The binder covered a surface of a TIGR03084 family protein from a Chloroflexota bacterium where a largely hydrophobic helical face meets loops bearing prolines and arginines. All structures and outcomes here were computed, and none was measured.

Target sequence: MTSPQRKSGKKQMPDPYQQLIDDLVAEQQYVDAQLADLPDDVWQNDTPCRGWMVRDVISHLAEVDESATSVASGASQTMSGGERSEDGTRSALQDSSRHLTRVQLVDWWRAARDRMETALRARDGRDRLPWAGPPMSARSFATARLMECWSHGLDALDGAGIDPIHSDRLQHIAHLGYITRQFAYQTRGLEPNAEPLRVQLELPSGAGWTRGDEDAPNVISGTAVDFCRVATQRIHYRDTDLTYTPGAAEEFLQVAQAFAGPPGEGRPQQSK

Starting minibinder: MSLTKEQVKNIYDTYMNAGDTLEERLLAIDILAVALWNEGIEFGLDGDKEKHEFVQKLFDKVIKERNKVEKALQ

Structure prediction before any mutation:
């Protein structure tokens, strides 16, 4: 008579894709909570992202979350970037959004990300979304959105003078940094270094996170925060407390890039 | 399901052969570079070393072609 309770089995084994979406939403909510009620003049502060004020970070996140919603829902065809600002640092939508009040901008971002969350949760993580050009998987897209929210969140919090609090959600970004190792060389026109590498990190909770063989001759150790900051080019690796063997491990930290596209200019070393 | 190596190669061939002007070729190459990066992520999330290395090799060719086209536009 009774078939196995499908609901109980699924509830006991949470879907990793749905957990990834939970982590994306949690990161968005954290950034929101730090910024939303700050004075309007703080939202006009410059950030480390060239040409962007704090408000421009949020309009960028809102713009991309709306594009993601269209793609994930199947309501629109492939998305392409809009017109760029005169100096090429911002989209036209970022610039035009500067007429919005802080409350209007926050409301826009909240609505955009809520729609994106709904559309992504309706998907299977392996569904191919029709993003600009060839489709990409929903789980790869959501992971990239999480990385974008965290790294641009750092830009906004820096502009606002807020020291961020990090979470174990960073493990998603750390994994992106690890699996993109060889691509990071190639985007710079360098020959990839395939020597075995082990990455040993401490997550913000204190939990360990490792990749690579235990006996690899090349090792990076330290916090996930430092590794992810390097992999998203928010800090020069010599300005971190990361330890690394000379050779392939140090070389990787010099080129690390967890995001698609051209290599960034990076951040100059600030200390010796 | 993740893409097969043949499916990835078909995407590569399509975009590498696109564009009548150098500017149109550069646009197609830039789209392809992002797409191959994203397939590298997908294969890396799967732990599929063979497909990950396959797409790495295509990505290298794309970047080299991009550099040639960009130089020709100068």

The binder had 74 residues, so every residue numbered above 100 belongs to the target. Binder helix 1 rested on P134, helix 2 reached from the arginines to the hydrophobic face, and helix 3 lay along F183 and Q186. Each mutant was made from, and compared with, the best design so far, called the parent sequence.

The first mutant was Y15Q/L36G/W37I. Y15 had rested on P134, L36 had grazed F183, and W37 had sat among T180, F183, T187, Q257, F259 and A260. The set was expected to weaken binding greatly. No reliable pose emerged. Isoleucine probably could not fill the space of the indole, and glycine may have loosened helix 2.

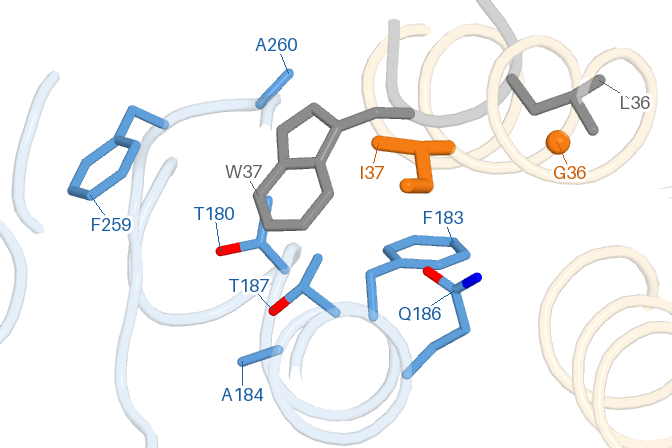
W37I and L36G near target T180, F183 and F259, with old side chains gray, new ones orange and target residues blue. Throughout, dashed lines are the polar contacts of just the one model drawn; the text follows the consensus of the predictions, so the two can differ.

W37H/H52V/Q56Y changed the same tryptophan and two helix 3 residues beside F183: H52, hydrogen-bonded to the I179 backbone, and Q56, which also touched Q182 and Q186. The binder carrying these replacements was predicted to underperform the parent sequence. Y56 kept its predecessor's contacts, but V52 made no lasting ones, and H37 lost T187, Q257 and F259. Reduced coverage by the smaller side chains was a likely cause.

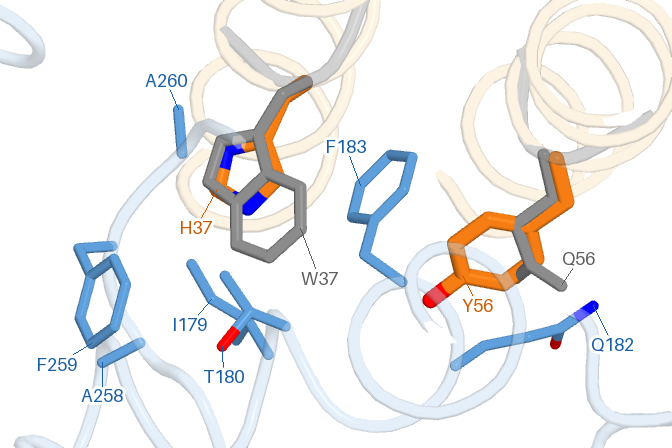
W37H and Q56Y with target T180, Q182, F183 and A260.

V34A/E39Q/I41F altered helix 2, where V34 had brushed A260, E39 had formed a salt bridge with R128, and I41 had nestled against L176 and I179. In this mutant, modelled binding was far weaker than in the parent sequence. The binder could not be placed with confidence. Phenylalanine may have been too bulky, while glutamine lacked the charge that suited R128.

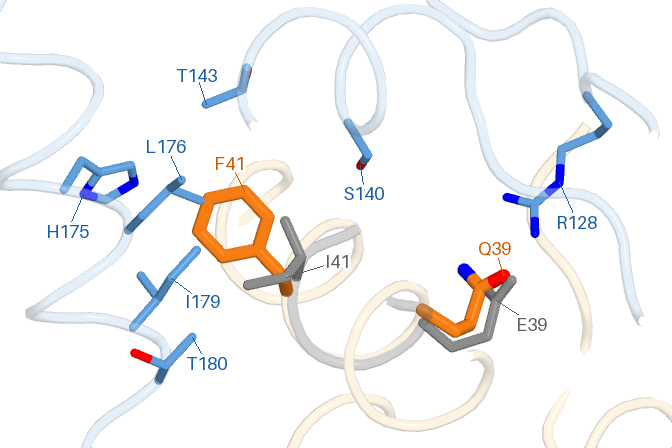
I41F and E39Q overlaid on the parent pose, near target R128, L176 and I179.

In G44W/H52V/D60M, G44 had lain at the edge of H175 and I179, H52 had held I179 and F183, and D60 had just reached Q186. Predicted standing against the parent sequence: about level, and the set was not kept. V52 again lost its contacts, while W44 met I179 and M60 met Q186 and P192. New packing may have offset the lost hydrogen bond.

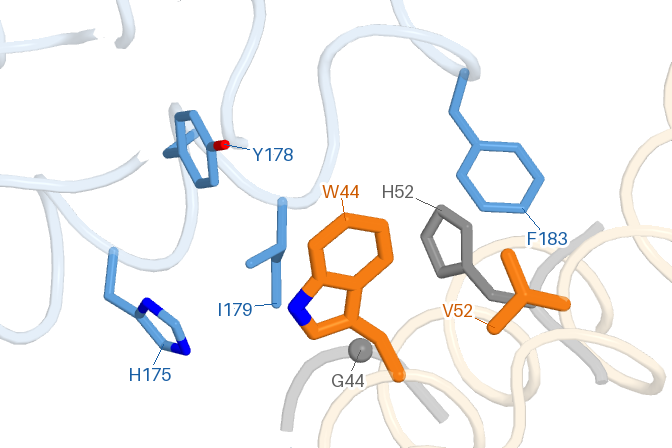
G44W and H52V with target H175, I179 and F183.

I41S/V55F/D60Y replaced the isoleucine against L176 and I179, the valine on F183 and the aspartate near Q186. It was expected to weaken binding sharply. No dependable pose resulted. Serine plausibly removed hydrophobic packing, and a ring at position 55 may have crowded F183.

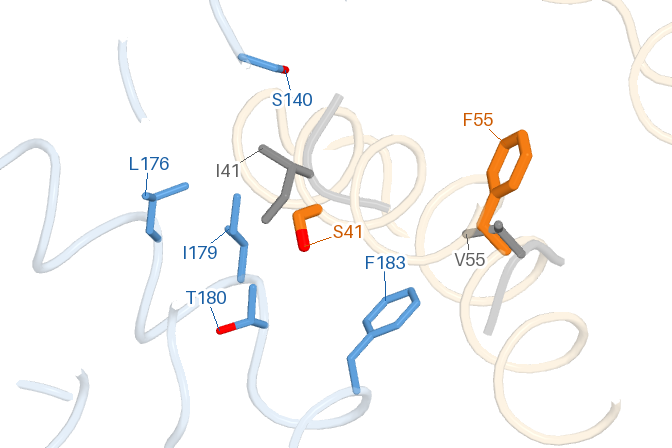
I41S and V55F overlaid on the parent pose, near target L176, I179 and F183.

W37L/I41Q/D60K changed both the tryptophan on F183 and the isoleucine on L176 and I179, along with the light contact to Q186. This binder was predicted to fall far short of the parent sequence. Its placement was uncertain, perhaps because a smaller residue at 37 and a polar one at 41 eroded one continuous hydrophobic patch.

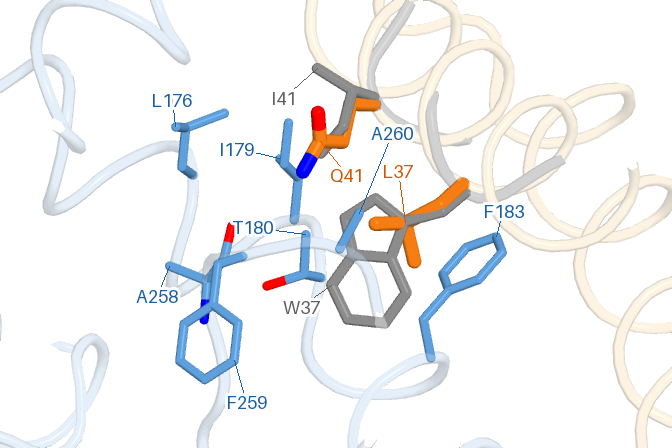
W37L and I41Q overlaid on the parent pose, near target L176, F183 and F259.

Before A35N/H52Y/F59T, A35 had touched P134, H52 had held I179 and F183, and F59 had covered F183, Q186 and T187. Computed binding in the mutant was much weaker than in the parent sequence. Y52 kept the hydrogen bond but left F183, and T59 lost T187. N35 stayed on P134 while I11 and Y15 came away, suggesting that the larger side chain displaced helix 1.

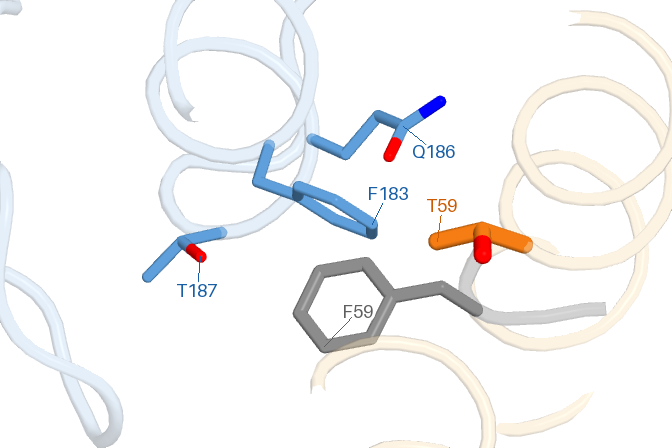
F59T with target F183, Q186 and T187.

I11R/L36Y/F59V involved every helix: I11 had lain on P134, L36 had skimmed F183, and F59 had spanned F183, Q186 and T187. Its predicted standing was far below the parent sequence. Without a trustworthy pose the cause was unclear, though a charge against proline and a smaller residue at 59 could both have cost packing.

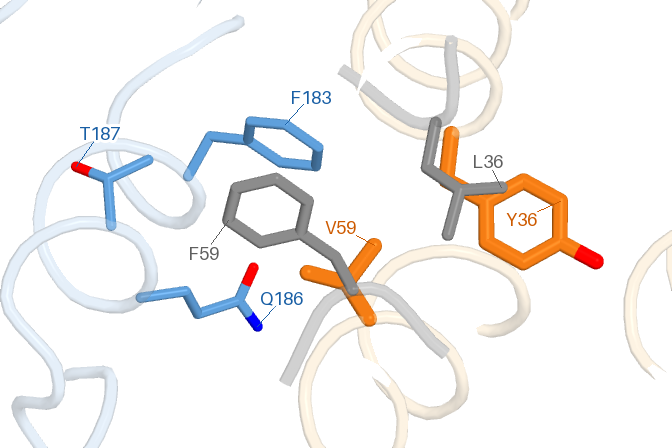
F59V and L36Y with target F183, Q186 and T187.

V34A/L36A/I63L changed peripheral residues, with V34 grazing A260, L36 grazing F183, and I63 just reaching Q186 and T187. It was expected to weaken binding. A34 lost touch, A36 remained marginal, and L63 settled on Q186. These small shifts did not readily explain the decline.

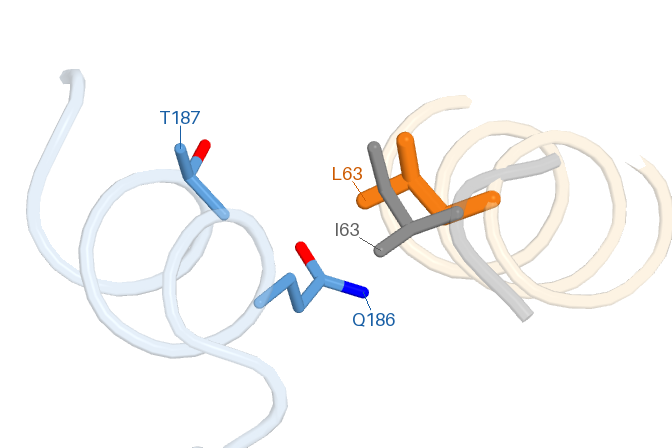
I63L with target Q186 and T187.

I41V/F59H/I63T trimmed the side chain against L176 and I179 and made two residues facing Q186 and T187 polar. The binder carrying it was predicted to outperform the parent sequence by a wide margin, and became the new parent. V41 retained its packing. H59 stayed on F183 and hydrogen-bonded to Q186, while T63 bonded to the Q186 backbone. W37 also gained A184, and D60 closed on Q186. Polar partners probably suited this glutamine better than hydrophobic ones, although no replacement was tested alone.

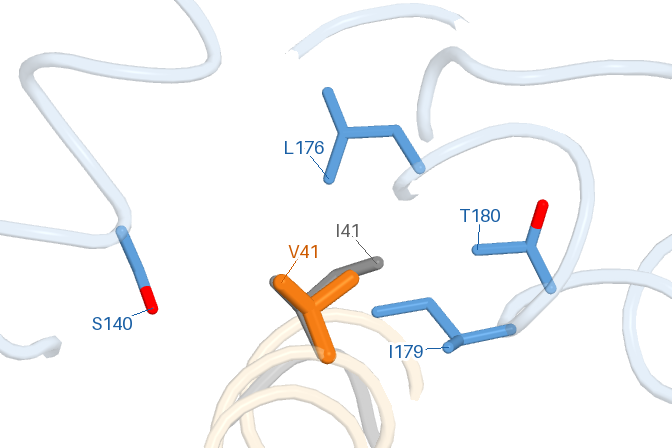
I41V with target S140, L176, I179 and T180.

E39F/E42D/Q56Y altered the salt bridge from E39 to R128, the bonds from E42 to S137, R139 and S140, and the Q56 contacts around F183. Modelled binding was weaker than in the parent sequence. The binder adopted a different pose, with F39 on Q186 and P192 and neither D42 nor Y56 steadily engaged. Exchanging a charge for an aromatic ring may have encouraged the move.

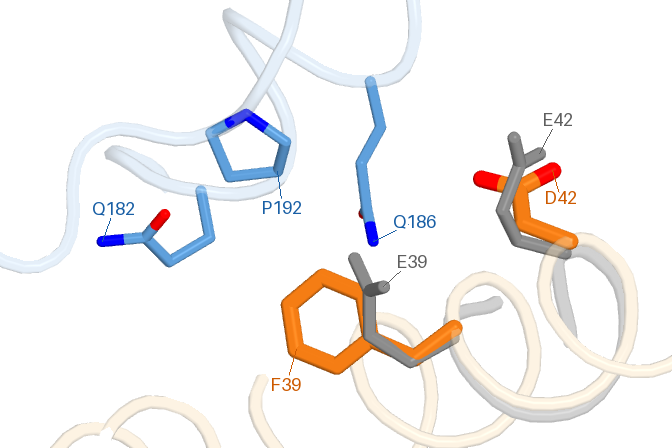
E42D and E39F, with the old binder overlaid on the new pose and target Q182, Q186 and P192 drawn.

For L3I/I11L/E42P, the old contacts were L3 on R128, I11 on P134, and E42 on S137, R139 and S140. Predicted standing against the parent sequence: far lower. No convincing pose was found. Proline likely distorted helix 2 as well as removing the carboxylate.

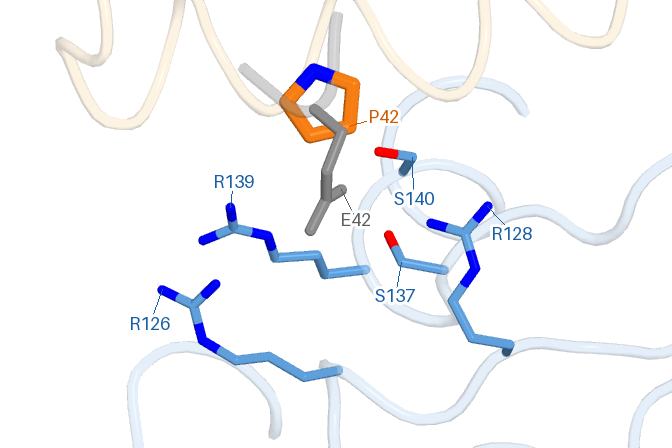
E42P overlaid on the parent pose, near target S137, R139 and S140.

E39Q/V41R/L45Y replaced the partner of R128, the valine on L176 and I179, and the leucine on R139 and I179. It was expected to weaken binding severely. The pose changed, leaving Q39 only skimming Q186, and R41 and Y45 without stable contacts. A long, charged arginine was probably a poor fit for the hydrophobic site.

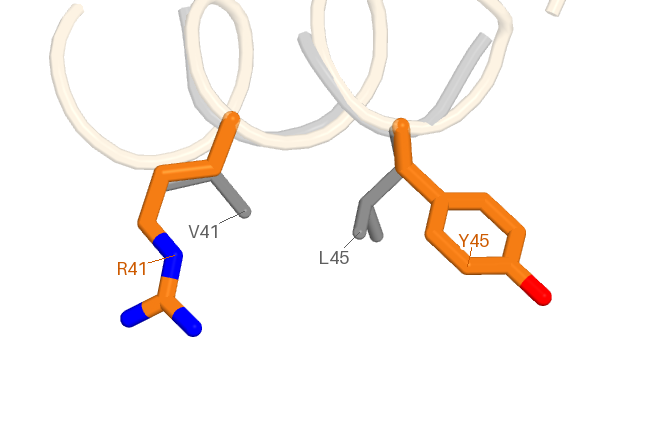
V41R and L45Y, with the old binder overlaid on the new pose and no target residue near enough to draw.

V41I/E42S/D60T restored isoleucine beside L176 and I179, and replaced the acids that had engaged R139 and Q186. In this mutant, computed binding was far weaker than in the parent sequence. I41 added S140 and T60 hydrogen-bonded to Q186, but S42 made only a backbone hydrogen bond with S140. Losing the bonds to S137 and R139 plausibly outweighed the gains, and the return to isoleucine may also have hurt.

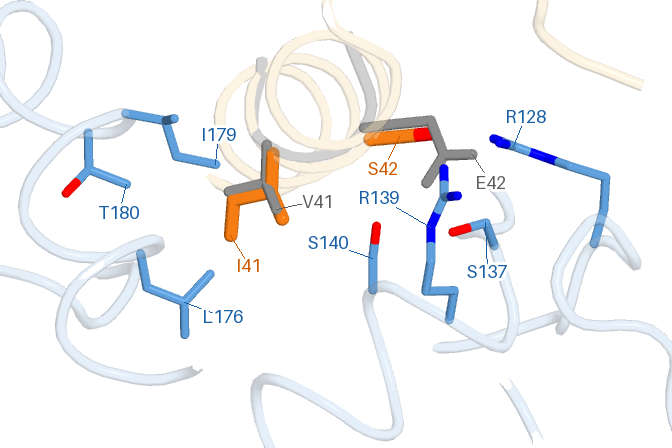
E42S and V41I with target S137, R139, S140 and L176.

In V34A/L36F/V55A, V34 had brushed A260 and G261, L36 had brushed F183, and V55 had leaned on that same ring. This binder was predicted to underperform the parent sequence. A34 and F36 remained marginal, and A55 scarcely reached F183. Thinner packing there may have been responsible, even though W37 gained A258.

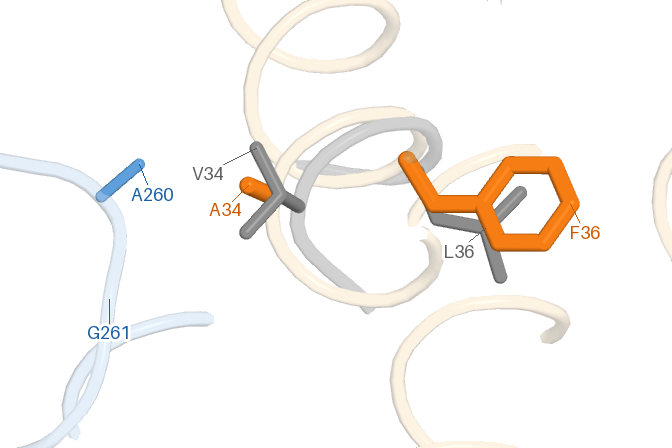
V34A and L36F with target A260 and G261.

D30H/V34N/E42D lay along helix 2, where D30 had no steady partner, V34 had skimmed A260 and G261, and E42 had bonded to S137, R139 and S140. Its predicted standing was above the parent sequence, so it was carried forward. H30 stayed free and N34 marginal. D42 gave up S140 but kept S137 and the R139 salt bridge. Elsewhere, S2 bonded to R126, R66 bonded to the T187 backbone, and V41 reached S140. The shorter acid may have allowed closer seating, but it had also appeared in the less favorable E39F/E42D/Q56Y, so any benefit probably depended on its neighbors.

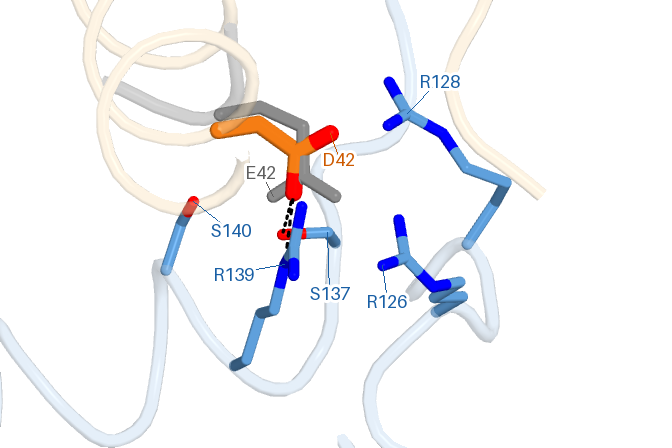
E42D with target R126, S137, R139 and S140.

Y15F/I31T/Q56H changed the tyrosine on P134, an isoleucine grazing G133 and P134, and the glutamine contacting Q182, F183 and Q186. It was expected to weaken binding. F15 and H56 kept the same partners and T31 remained peripheral, so the contacts left the loss unexplained.

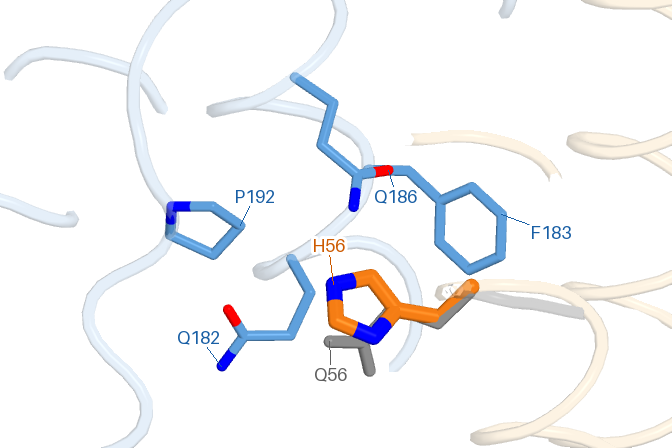
Q56H with target Q182, F183 and Q186.

The best design overall combined I41V/F59H/I63T with D30H/V34N/E42D. It had a confidently modelled interface and was predicted to bind far better than the starting minibinder.

Final sequence: MSLTKEQVKNIYDTYMNAGDTLEERLLAIHILANALWNEGVDFGLDGDKEKHEFVQKLHDKVTKERNKVEKALQ

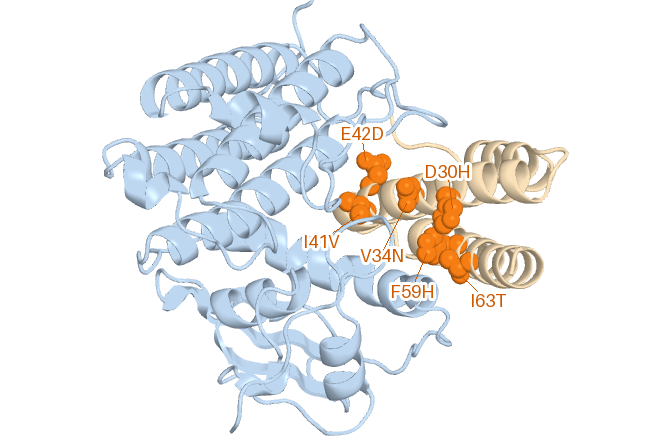
The final complex, with the target pale blue, the binder pale orange and side chains that differ from the start as orange spheres.

The predictions favored a hydrophobic center on binder helix 2: tryptophan at 37 between the target's F183 and F259, a compact aliphatic residue at 41 against L176 and I179, and leucine at 45. Beside it they favored acids at 39, 42 and 46 facing R126, R128 and R139, with aspartate at 42 in the best design. On helix 3, the preferred arrangement kept F183 covered, H52 bonded to the I179 backbone, and histidine at 59 and threonine at 63 hydrogen-bonded to Q186. A small residue at 35 shared P134 with I11 and Y15. Because replacements always came in groups, individual effects remained inferences, but the predictions argued against shrinking 37 or 55, placing aromatic, polar or charged residues at 41, removing the charge at 39 or 42, and introducing glycine or proline into helix 2.